# Editing a nanobody against 5-methylcytosine-specific restriction enzyme A

Let's begin with an isoleucine. It sits on a strand of our target, the 5-methylcytosine-specific restriction enzyme A from Bacillota, offering a hydrophobic surface just beyond an acidic loop.

Here is the target, possibly one domain of the enzyme: MPNKDDFLKEIQKLLNGAKSKGASYIDINSGEVHRSLGGYPGKKHAMPSCCDAMYELMKDNDEIISAPQSGKGASLTIRYYI

And here is our starting nanobody: QVQLVESGGGLVQAGDSLTLSCAASGRTSSIAAMGWFRQHPGKEREFVASILVFIDRTYYADSVKGRFTISRDDVKNMVYLQMNSLKPEDTAVYYCAAMDEVGPVRDIDVYDYWGQGTQVTVSS

This is the structural model for those sequences.
């Protein structure tokens, strides 16, 4: 089961990849990040830790494109500006 | 259902301050974000400011950044817009808006609930 540090590393990898491609932003979805590291969907998943990692990496100008009412769930999508 | 009621509008002179208030009632626990839009005569509503409920983040239109401040009182279900250094260009009807699910805060189409509007007039 991935932990928060695993999610932080994966998200940073995605951000670095977007930067190397010259992108001005990247939209990252929590469900997709968790699926890529495994353990989701399933009875025991770490979606709250995935979302916490995504929020931790947000900068002031980054935008939430979608989120569930609670702010943590598989629909969380953040636009990170590069 | 959610009902929104704005107050605090009026006629002021350039350089003055005003505070707008928005009272939310009904199923307010469903609200994920609240914001302010404004409509100049003959124009479409434009984004002014927004505040998220589940995380401490605020957003502002460039034209008001540094002059306007949005804030929220969780206990009273109130959102405020403090408007400082008002200019004639700020003259508009100001609308409170809210959304159940978070979408892009600058996108008028993602807001589910709207107030009736309050007029702000800034004379030179």
């Amino acid at each position: 089961m991935p932990n928060k540090d695993d999610f932080l590393k994966e998200i940073q990898k995605l951000l670095n990849g977007a930067k190397s491609k010259g992108a001005s932003y990247i939209d990252i979805n929590s469900g997709e990040v968790h699926r890529s590291l495994g353990g989701y969907p399933g009875k025991k998943h770490a979606m709250p830790s995935c979302c916490d990692a995504m929020y931790e990496l947000m900068k002031d100008n980054d935008e939430i494109i979608s989120a569930p009412q609670s702010g943590k769930g598989a629909s969380l999508t953040i636009r990170y500006y590069i | 259902q959610v009902q929104l009621v704005e107050s605090g509008g009026g006629l002021v002179q350039a350089g003055d301050s005003l505070t707008l208030s928005c009272a939310a009632s009904g199923r307010t626990s469903s609200i994920a974000a609240m914001g302010w839009f404004r409509q100049h005569p003959g124009k479409e509503r434009e984004f002014v400011a927004s505040i998220l409920v589940f995380i401490d983040r605020t957003y502002y239109a460039d034209s008001v950044k540094g002059r306007f401040t949005i804030s929220r009182d969780d206990v009273k279900n109130m959102v405020y817009l403090q408007m400082n250094s008002l200019k004639p260009e700020d003259t508009a009807v100001y609308y409170c808006a809210a959304m159940d699910e978070v979408g892009p805060v600058r996108d008028i189409d993602v807001y589910d609930y709207w107030g009736q509007g309050t007029q702000v007039t800034v004379s030179s």

All the structures and binding effects you'll meet are computed, and none is measured. Numbering runs sequentially along each chain, without an antibody scheme.

At the start, the binder's CDR2 lies against target Tyr55, Met58 and Ile64 and hydrogen-bonds to the acidic loop's backbone. CDR3 follows the target from Glu63 to Ala67, and CDR1 reaches target Gln69. Each mutant is made from the best design so far and compared with it.

## G103P and P104R

We start in CDR3, where Gly103 grazes target Ile64 and Ile65, and Pro104 rests on that same Ile65. The mutant ranks far lower, and no reliable pose emerges. Proline may restrict the backbone at 103, or charged arginine may suit the isoleucine poorly.

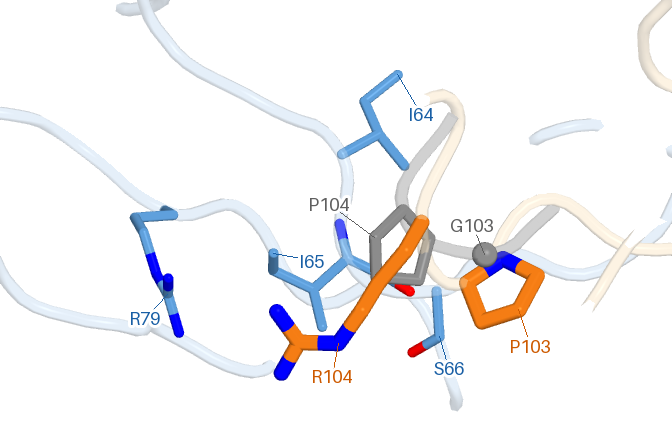
G103P and P104R, overlaid on the earlier pose near target Ile64, Ile65, Ser66 and Arg79, with old side chains gray, new ones orange and target residues blue. The close-ups each come from a single predicted structure, whose polar contacts are dashed; the text counts only contacts that most of the models share.

## F54Y and R57Y

Over in CDR2, Phe54 lies against target Tyr55, Ile64, Ser70 and Gly71. Arg57 leans on target Met58 and hydrogen-bonds to the backbone of target Lys59 and Asp60. With two tyrosines, predicted affinity is far lower. The binder's placement becomes uncertain; perhaps tyrosine cannot reproduce arginine's bonds, or the extra hydroxyl at 54 doesn't fit.

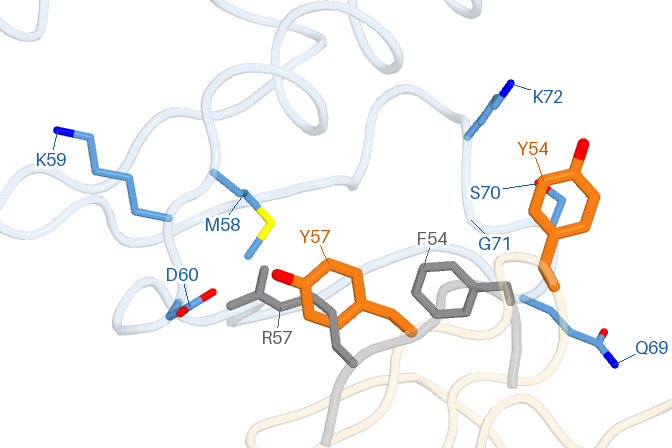
F54Y and R57Y beside target Met58 to Asp60 and Gln69 to Lys72.

## Y59H and R106L

Now consider two polar contacts: binder Tyr59 bonds to the backbone of target Asp62, and binder Arg106 forms a salt bridge with target Glu63. The modelled interaction gets much weaker. We have no trustworthy pose, but histidine may fall short of the backbone, and leucine cannot pair with a charge.

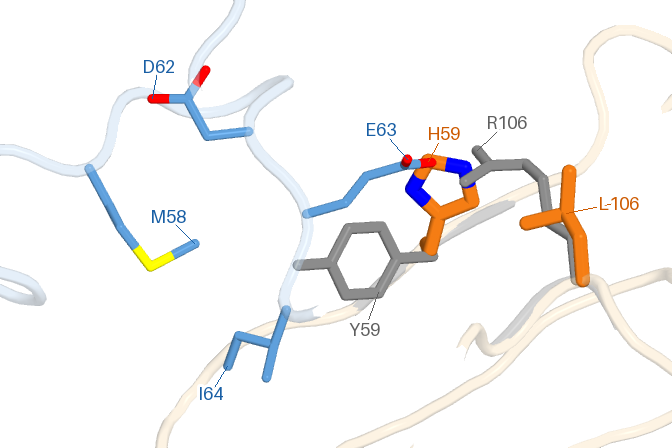
Y59H and R106L, overlaid on the earlier pose near target Met58, Asp62, Glu63 and Ile64.

## I31V and D100E

Ile31 in CDR1 and Asp100 in CDR3 each brush target Gln69. The ranking hardly moves. Neither replacement holds a steady contact, suggesting that those light touches contribute little.

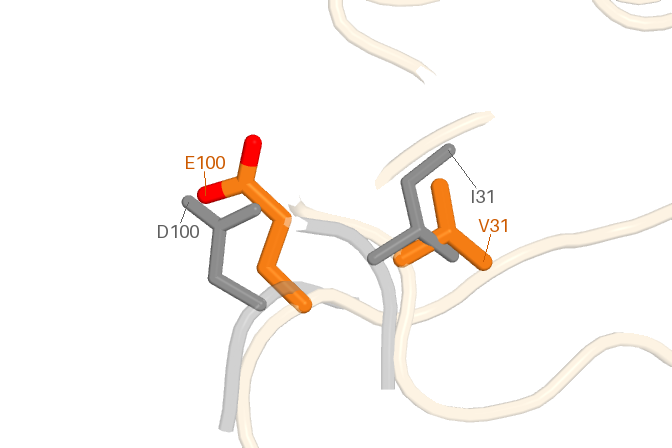
I31V and D100E, with no target residue close enough to draw.

## S29T and R57K

The backbone of Ser29, in CDR1, bonds to target Gln69, while binder Arg57 holds target Met58 through Asp60. Predicted affinity is about the same, so we stay with the starting design. Thr29 keeps its bond, and Lys57 keeps only the one to target Asp60. A long, positive hydrogen-bond donor may be enough here.

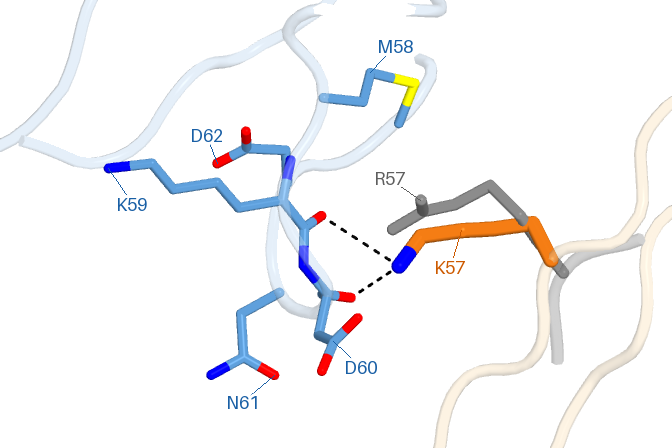
R57K beside the target loop from Met58 to Asp62.

## L52Y and V53S

In CDR2, Leu52 only just reaches target Ile64, and Val53 has no steady partner. This mutant ranks far higher, and we carry both edits forward.

Tyr52 now sits against target Ile64, while Ser53 makes no lasting contact. Binder Phe54 gives up target Tyr55 and Ser70, and binder Val102 gives up target Ile64. The broad ring plausibly covers the isoleucine better than leucine does, though the serine could also contribute.

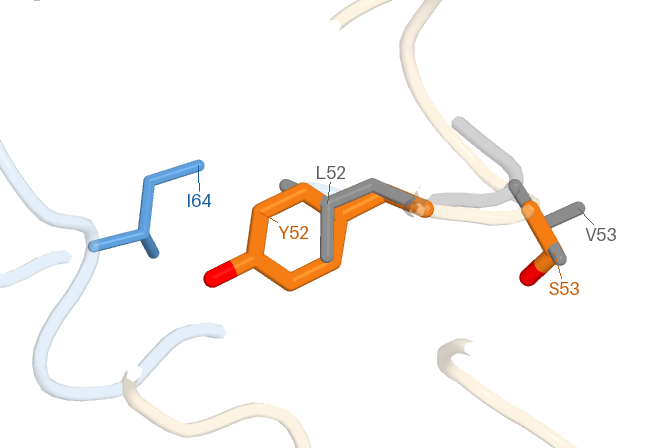
L52Y and V53S with target Ile64.

## I55V and Y59V

Binder Ile55 touches target Tyr55, on a helix, and binder Tyr59 has its bond to target Asp62. With valine at both, predicted affinity is lower. Val55 preserves its contact, but Val59 merely skims target Asn61 and Asp62, and binder Arg57 shifts its bonds to the backbone of target Tyr55 and Met58. Losing tyrosine's reach and hydroxyl seems the likelier cost.

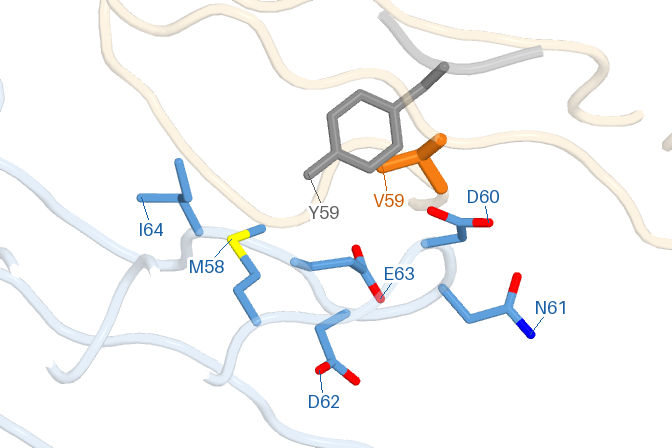
Y59V near target Met58 and Asp60 to Ile64.

## P104L and I108V

Back in CDR3, Pro104 rests on target Ile65, and Ile108 has no stable contact. The mutant ranks lower. Yet Leu104 touches both Glu63 and Ile65 on the target, and binder Val102 gains target Ile64 and Ser66, with Val108 still uninvolved. Proline's rigidity may matter more than added contact.

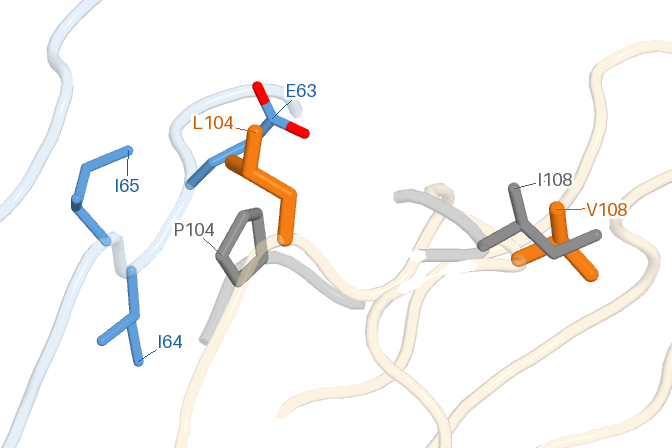
P104L and I108V with target Glu63, Ile64 and Ile65.

## R57G and V102P

Here we replace binder Arg57, which grips target Met58 through Asp60, and binder Val102, which meets target Ala67. The modelled interaction becomes far weaker. Gly57 holds nothing steadily, and binder Tyr59 loses its bond too, while Pro102 touches target Ala67 and Pro68. Releasing the acidic loop probably hurts, and proline also lacks a backbone NH to donate.

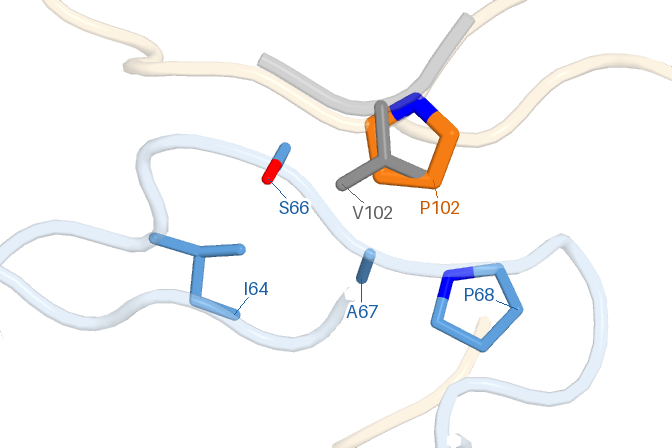
V102P beside target Ile64, Ser66, Ala67 and Pro68.

## Y52L and V110A

Binder Tyr52 covers target Ile64, while Val110 in CDR3 has no regular partner. Predicted affinity comes out much lower. Leu52 again only grazes the isoleucine, although binder Val102 picks up target Ile64 and Ser66. Since Ser53 is still present, this points toward the tyrosine's value, with the caveat that position 110 changes too.

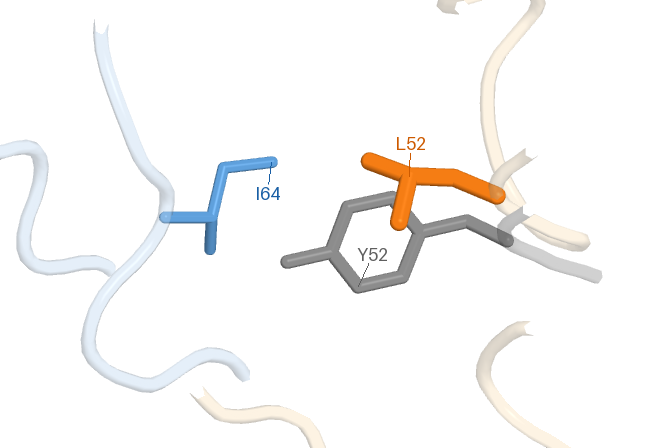
Y52L next to target Ile64.

## R57F and V102L

What about hydrophobic replacements for binder Arg57, on the acidic loop, and binder Val102, on target Ala67? They rank far lower, with no dependable pose. Phenylalanine's side chain cannot donate hydrogen bonds, which may explain it, though leucine could also crowd its neighbors.

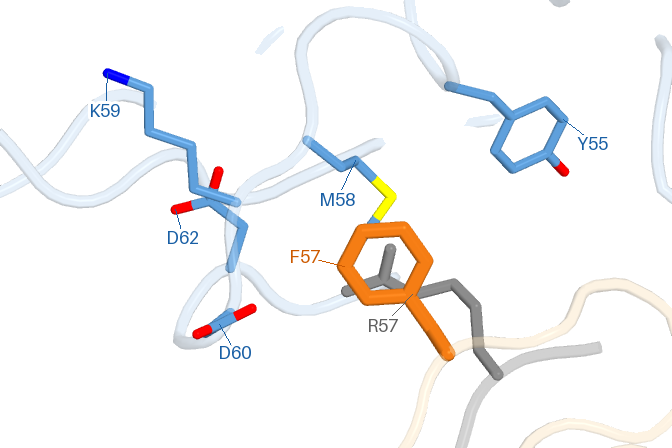
R57F among target Tyr55, Met58, Lys59, Asp60 and Asp62.

## D100R and V102Y

In the best design so far, Asp100 bonds through its backbone to target Gln69, and Val102 contacts target Ala67. The modelled interaction gets weaker.

Arg100 has no steady contact, while Tyr102 spreads over target Ile64, Ser66 and Ala67. CDR2 adjusts as well, with Phe54 trading target Ile64 and Gly71 for Gln69. The big ring may be displacing Phe54, or the lost bond may matter.

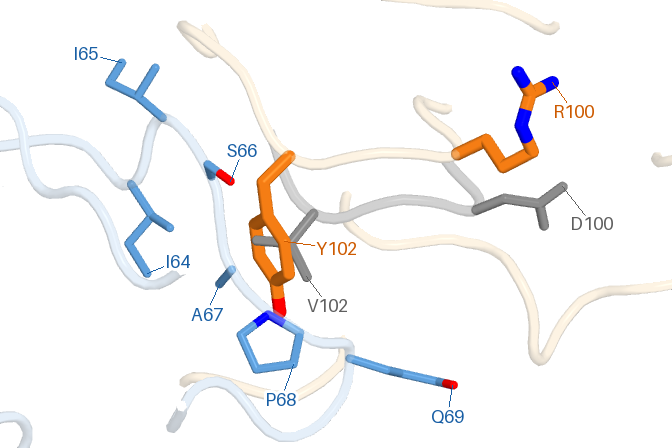
D100R and V102Y along target Ile64 to Gln69.

## M99S and P104L

Met99 in CDR3 makes no consistent contact, and Pro104 sits on target Ile65. Predicted affinity is lower for this pair. Ser99 finds no partner, while Leu104 again adds target Glu63. Two mutants sharing P104L have now slipped, which strengthens the case for proline.

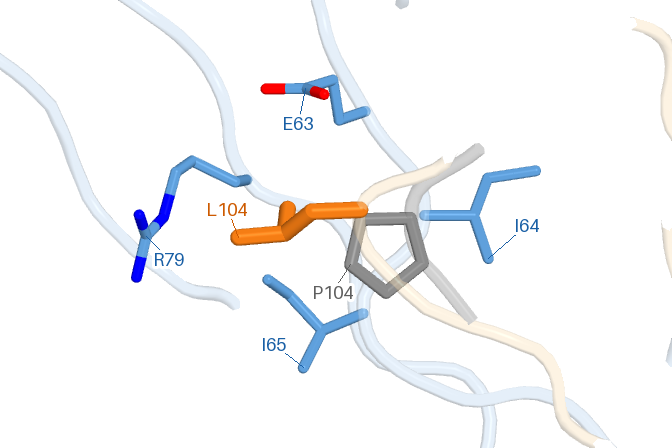
P104L near target Glu63, Ile64, Ile65 and Arg79.

## S30T and Y59S

Both binder residues make hydrogen bonds: Ser30 from its backbone to target Gln69, and Tyr59 to the backbone of target Asp62. The result ranks lower. Both bonds disappear, with Thr30 just brushing the glutamine. Serine at 59 is probably too short, but either loss could count.

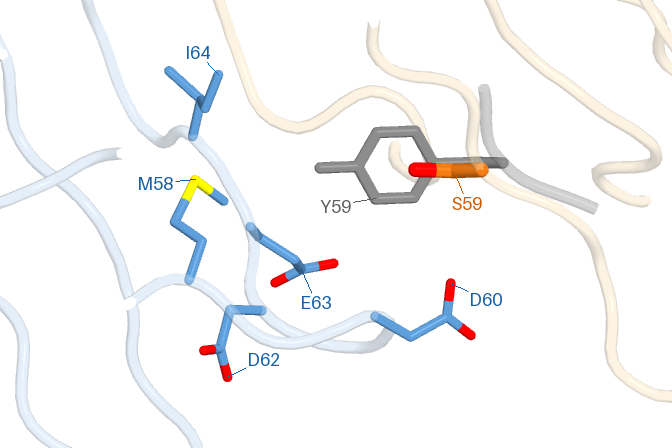
Y59S with target Met58, Asp60 and Asp62 to Ile64.

## G103L and I108V

Binder Gly103 skims target Ile64 and Ile65, and binder Ile108 holds nothing steadily. Predicted affinity is essentially unchanged, and neither edit is kept. Leu103 touches just as lightly, and binder Phe54 regains target Ser70. Apparently position 103 has room for a side chain.

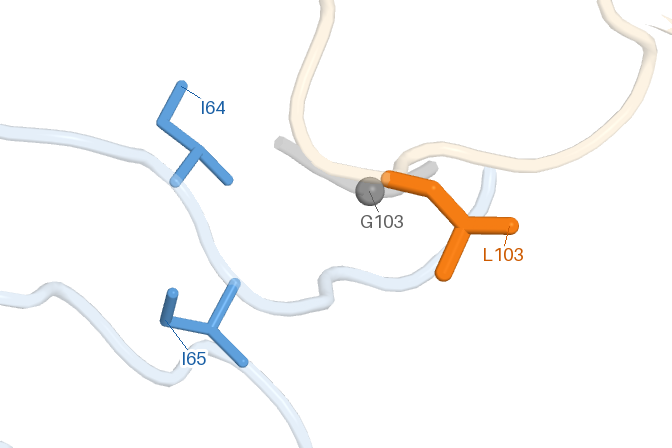
G103L beside target Ile64 and Ile65.

## G103K and V110L

Again we edit Gly103, at the edge of the target's two isoleucines, now with Val110, which lacks a steady contact. The modelled interaction gets stronger, making this the best design so far.

Lys103 still only grazes the isoleucines, and Leu110 has no stable partner. Elsewhere, binder Arg106 gains a bond to the backbone of target Asn61 and settles against target Glu63. The effect may be indirect, through loop shape or positive charge near an acidic surface, and we can't credit either edit alone.

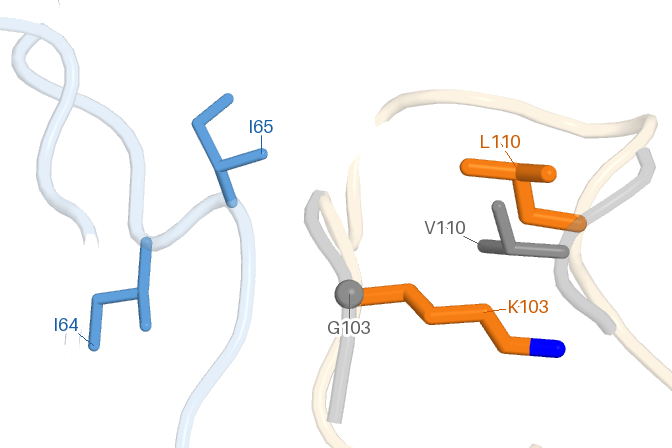
G103K and V110L with target Ile64 and Ile65.

## K103L and P104W

Binder Lys103 lightly touches target Ile64 and Ile65, and its neighbor Pro104 lies on the latter. Predicted affinity is far lower, and the binder can't be placed with confidence. Leucine at 103 was tolerated earlier, so suspicion falls on swapping proline for bulky tryptophan.

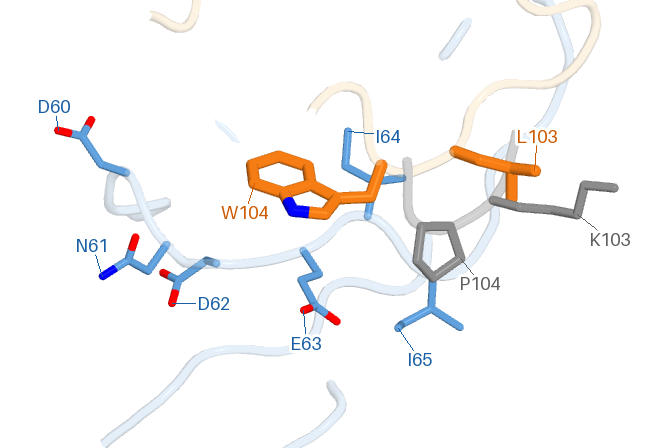
K103L and P104W by target Asp60 to Ile65.

## K103G and D112N

This time Lys103, still skimming the isoleucines, returns to glycine, and CDR3's Asp112, with no steady contact, loses its charge. The mutant ranks about level and is not carried forward.

Gly103 touches as lightly as before, but binder Arg106 loses its backbone bond to target Asn61 and its hold on target Glu63, salt bridge included. The contacts don't explain the tie, though net charge is preserved. Lysine at 103 seems dispensable in this setting.

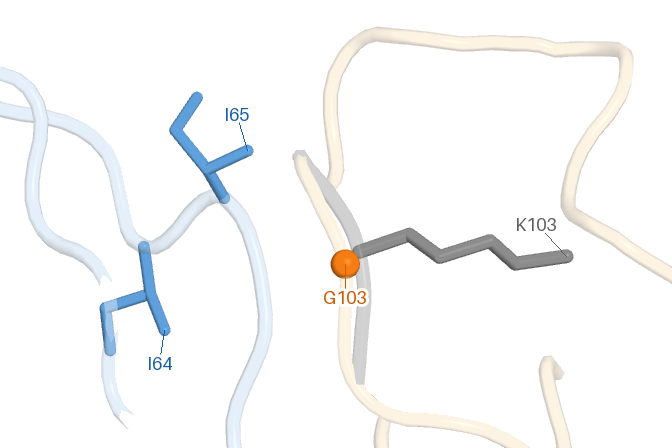
K103G beside target Ile64 and Ile65.

## Y52F and R57S

In CDR2, Tyr52 rests on target Ile64, and Arg57 engages target Met58 through Asp60. The modelled interaction is much weaker, leaving no convincing pose. Serine probably cannot span the gap to the loop, although we can't rule out a role for tyrosine's hydroxyl.

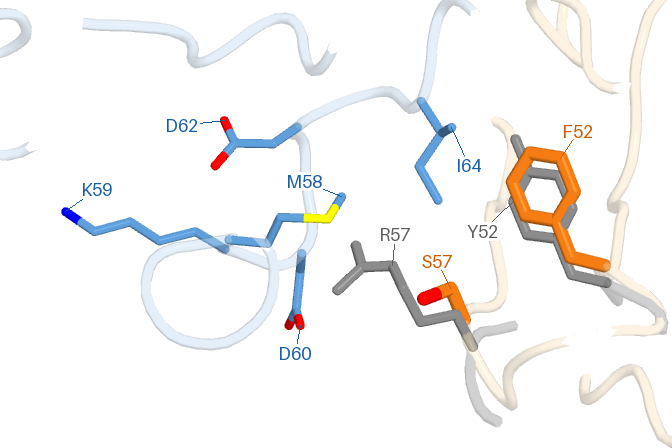
Y52F and R57S near target Met58, Lys59, Asp60, Asp62 and Ile64.

## L52Y, V53S, G103K and V110L together

These four edits give our best design overall, which ranks far higher than the start and has a confidently predicted interface.

Its sequence is: QVQLVESGGGLVQAGDSLTLSCAASGRTSSIAAMGWFRQHPGKEREFVASIYSFIDRTYYADSVKGRFTISRDDVKNMVYLQMNSLKPEDTAVYYCAAMDEVKPVRDIDLYDYWGQGTQVTVSS

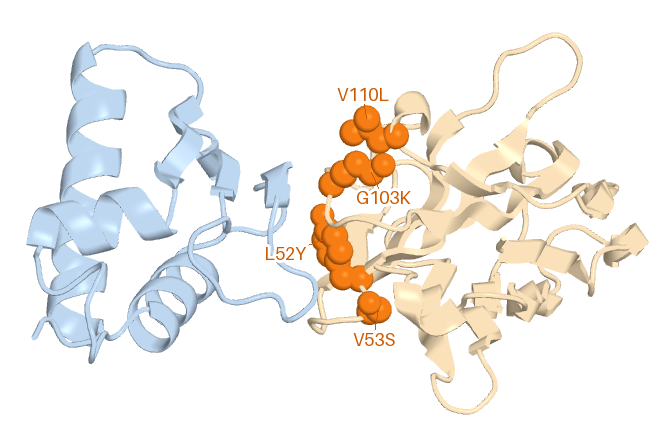
The whole final complex, with the target pale blue, the binder pale orange and side chains that differ from the start as orange spheres.

So what does this target want? The predictions favor aromatic cover for target Ile64, supplied by binder Tyr52 and Phe54. Around it they favor modest hydrophobic side chains: binder Ile55 on target Tyr55, Val102 on target Ile64 and Ala67, and Pro104 on target Ile65.

Along the acidic loop, they favor donors long enough to reach the backbone, with arginine or lysine at binder position 57 and tyrosine at 59. Binder Ser30 bonds to target Gln69, and binder Arg106 pairs with target Glu63, although one mutant loses that bridge without ranking lower. The binder's Lys103 and Leu110 are favored as a pair, despite little direct contact.

Because the edits come in pairs, single causes remain inferences. Still, the predictions argue against an uncharged residue at binder position 57, a shorter one at 59, leucine at 52, or extra bulk at 102 and 104, even when that bulk touches more of the target.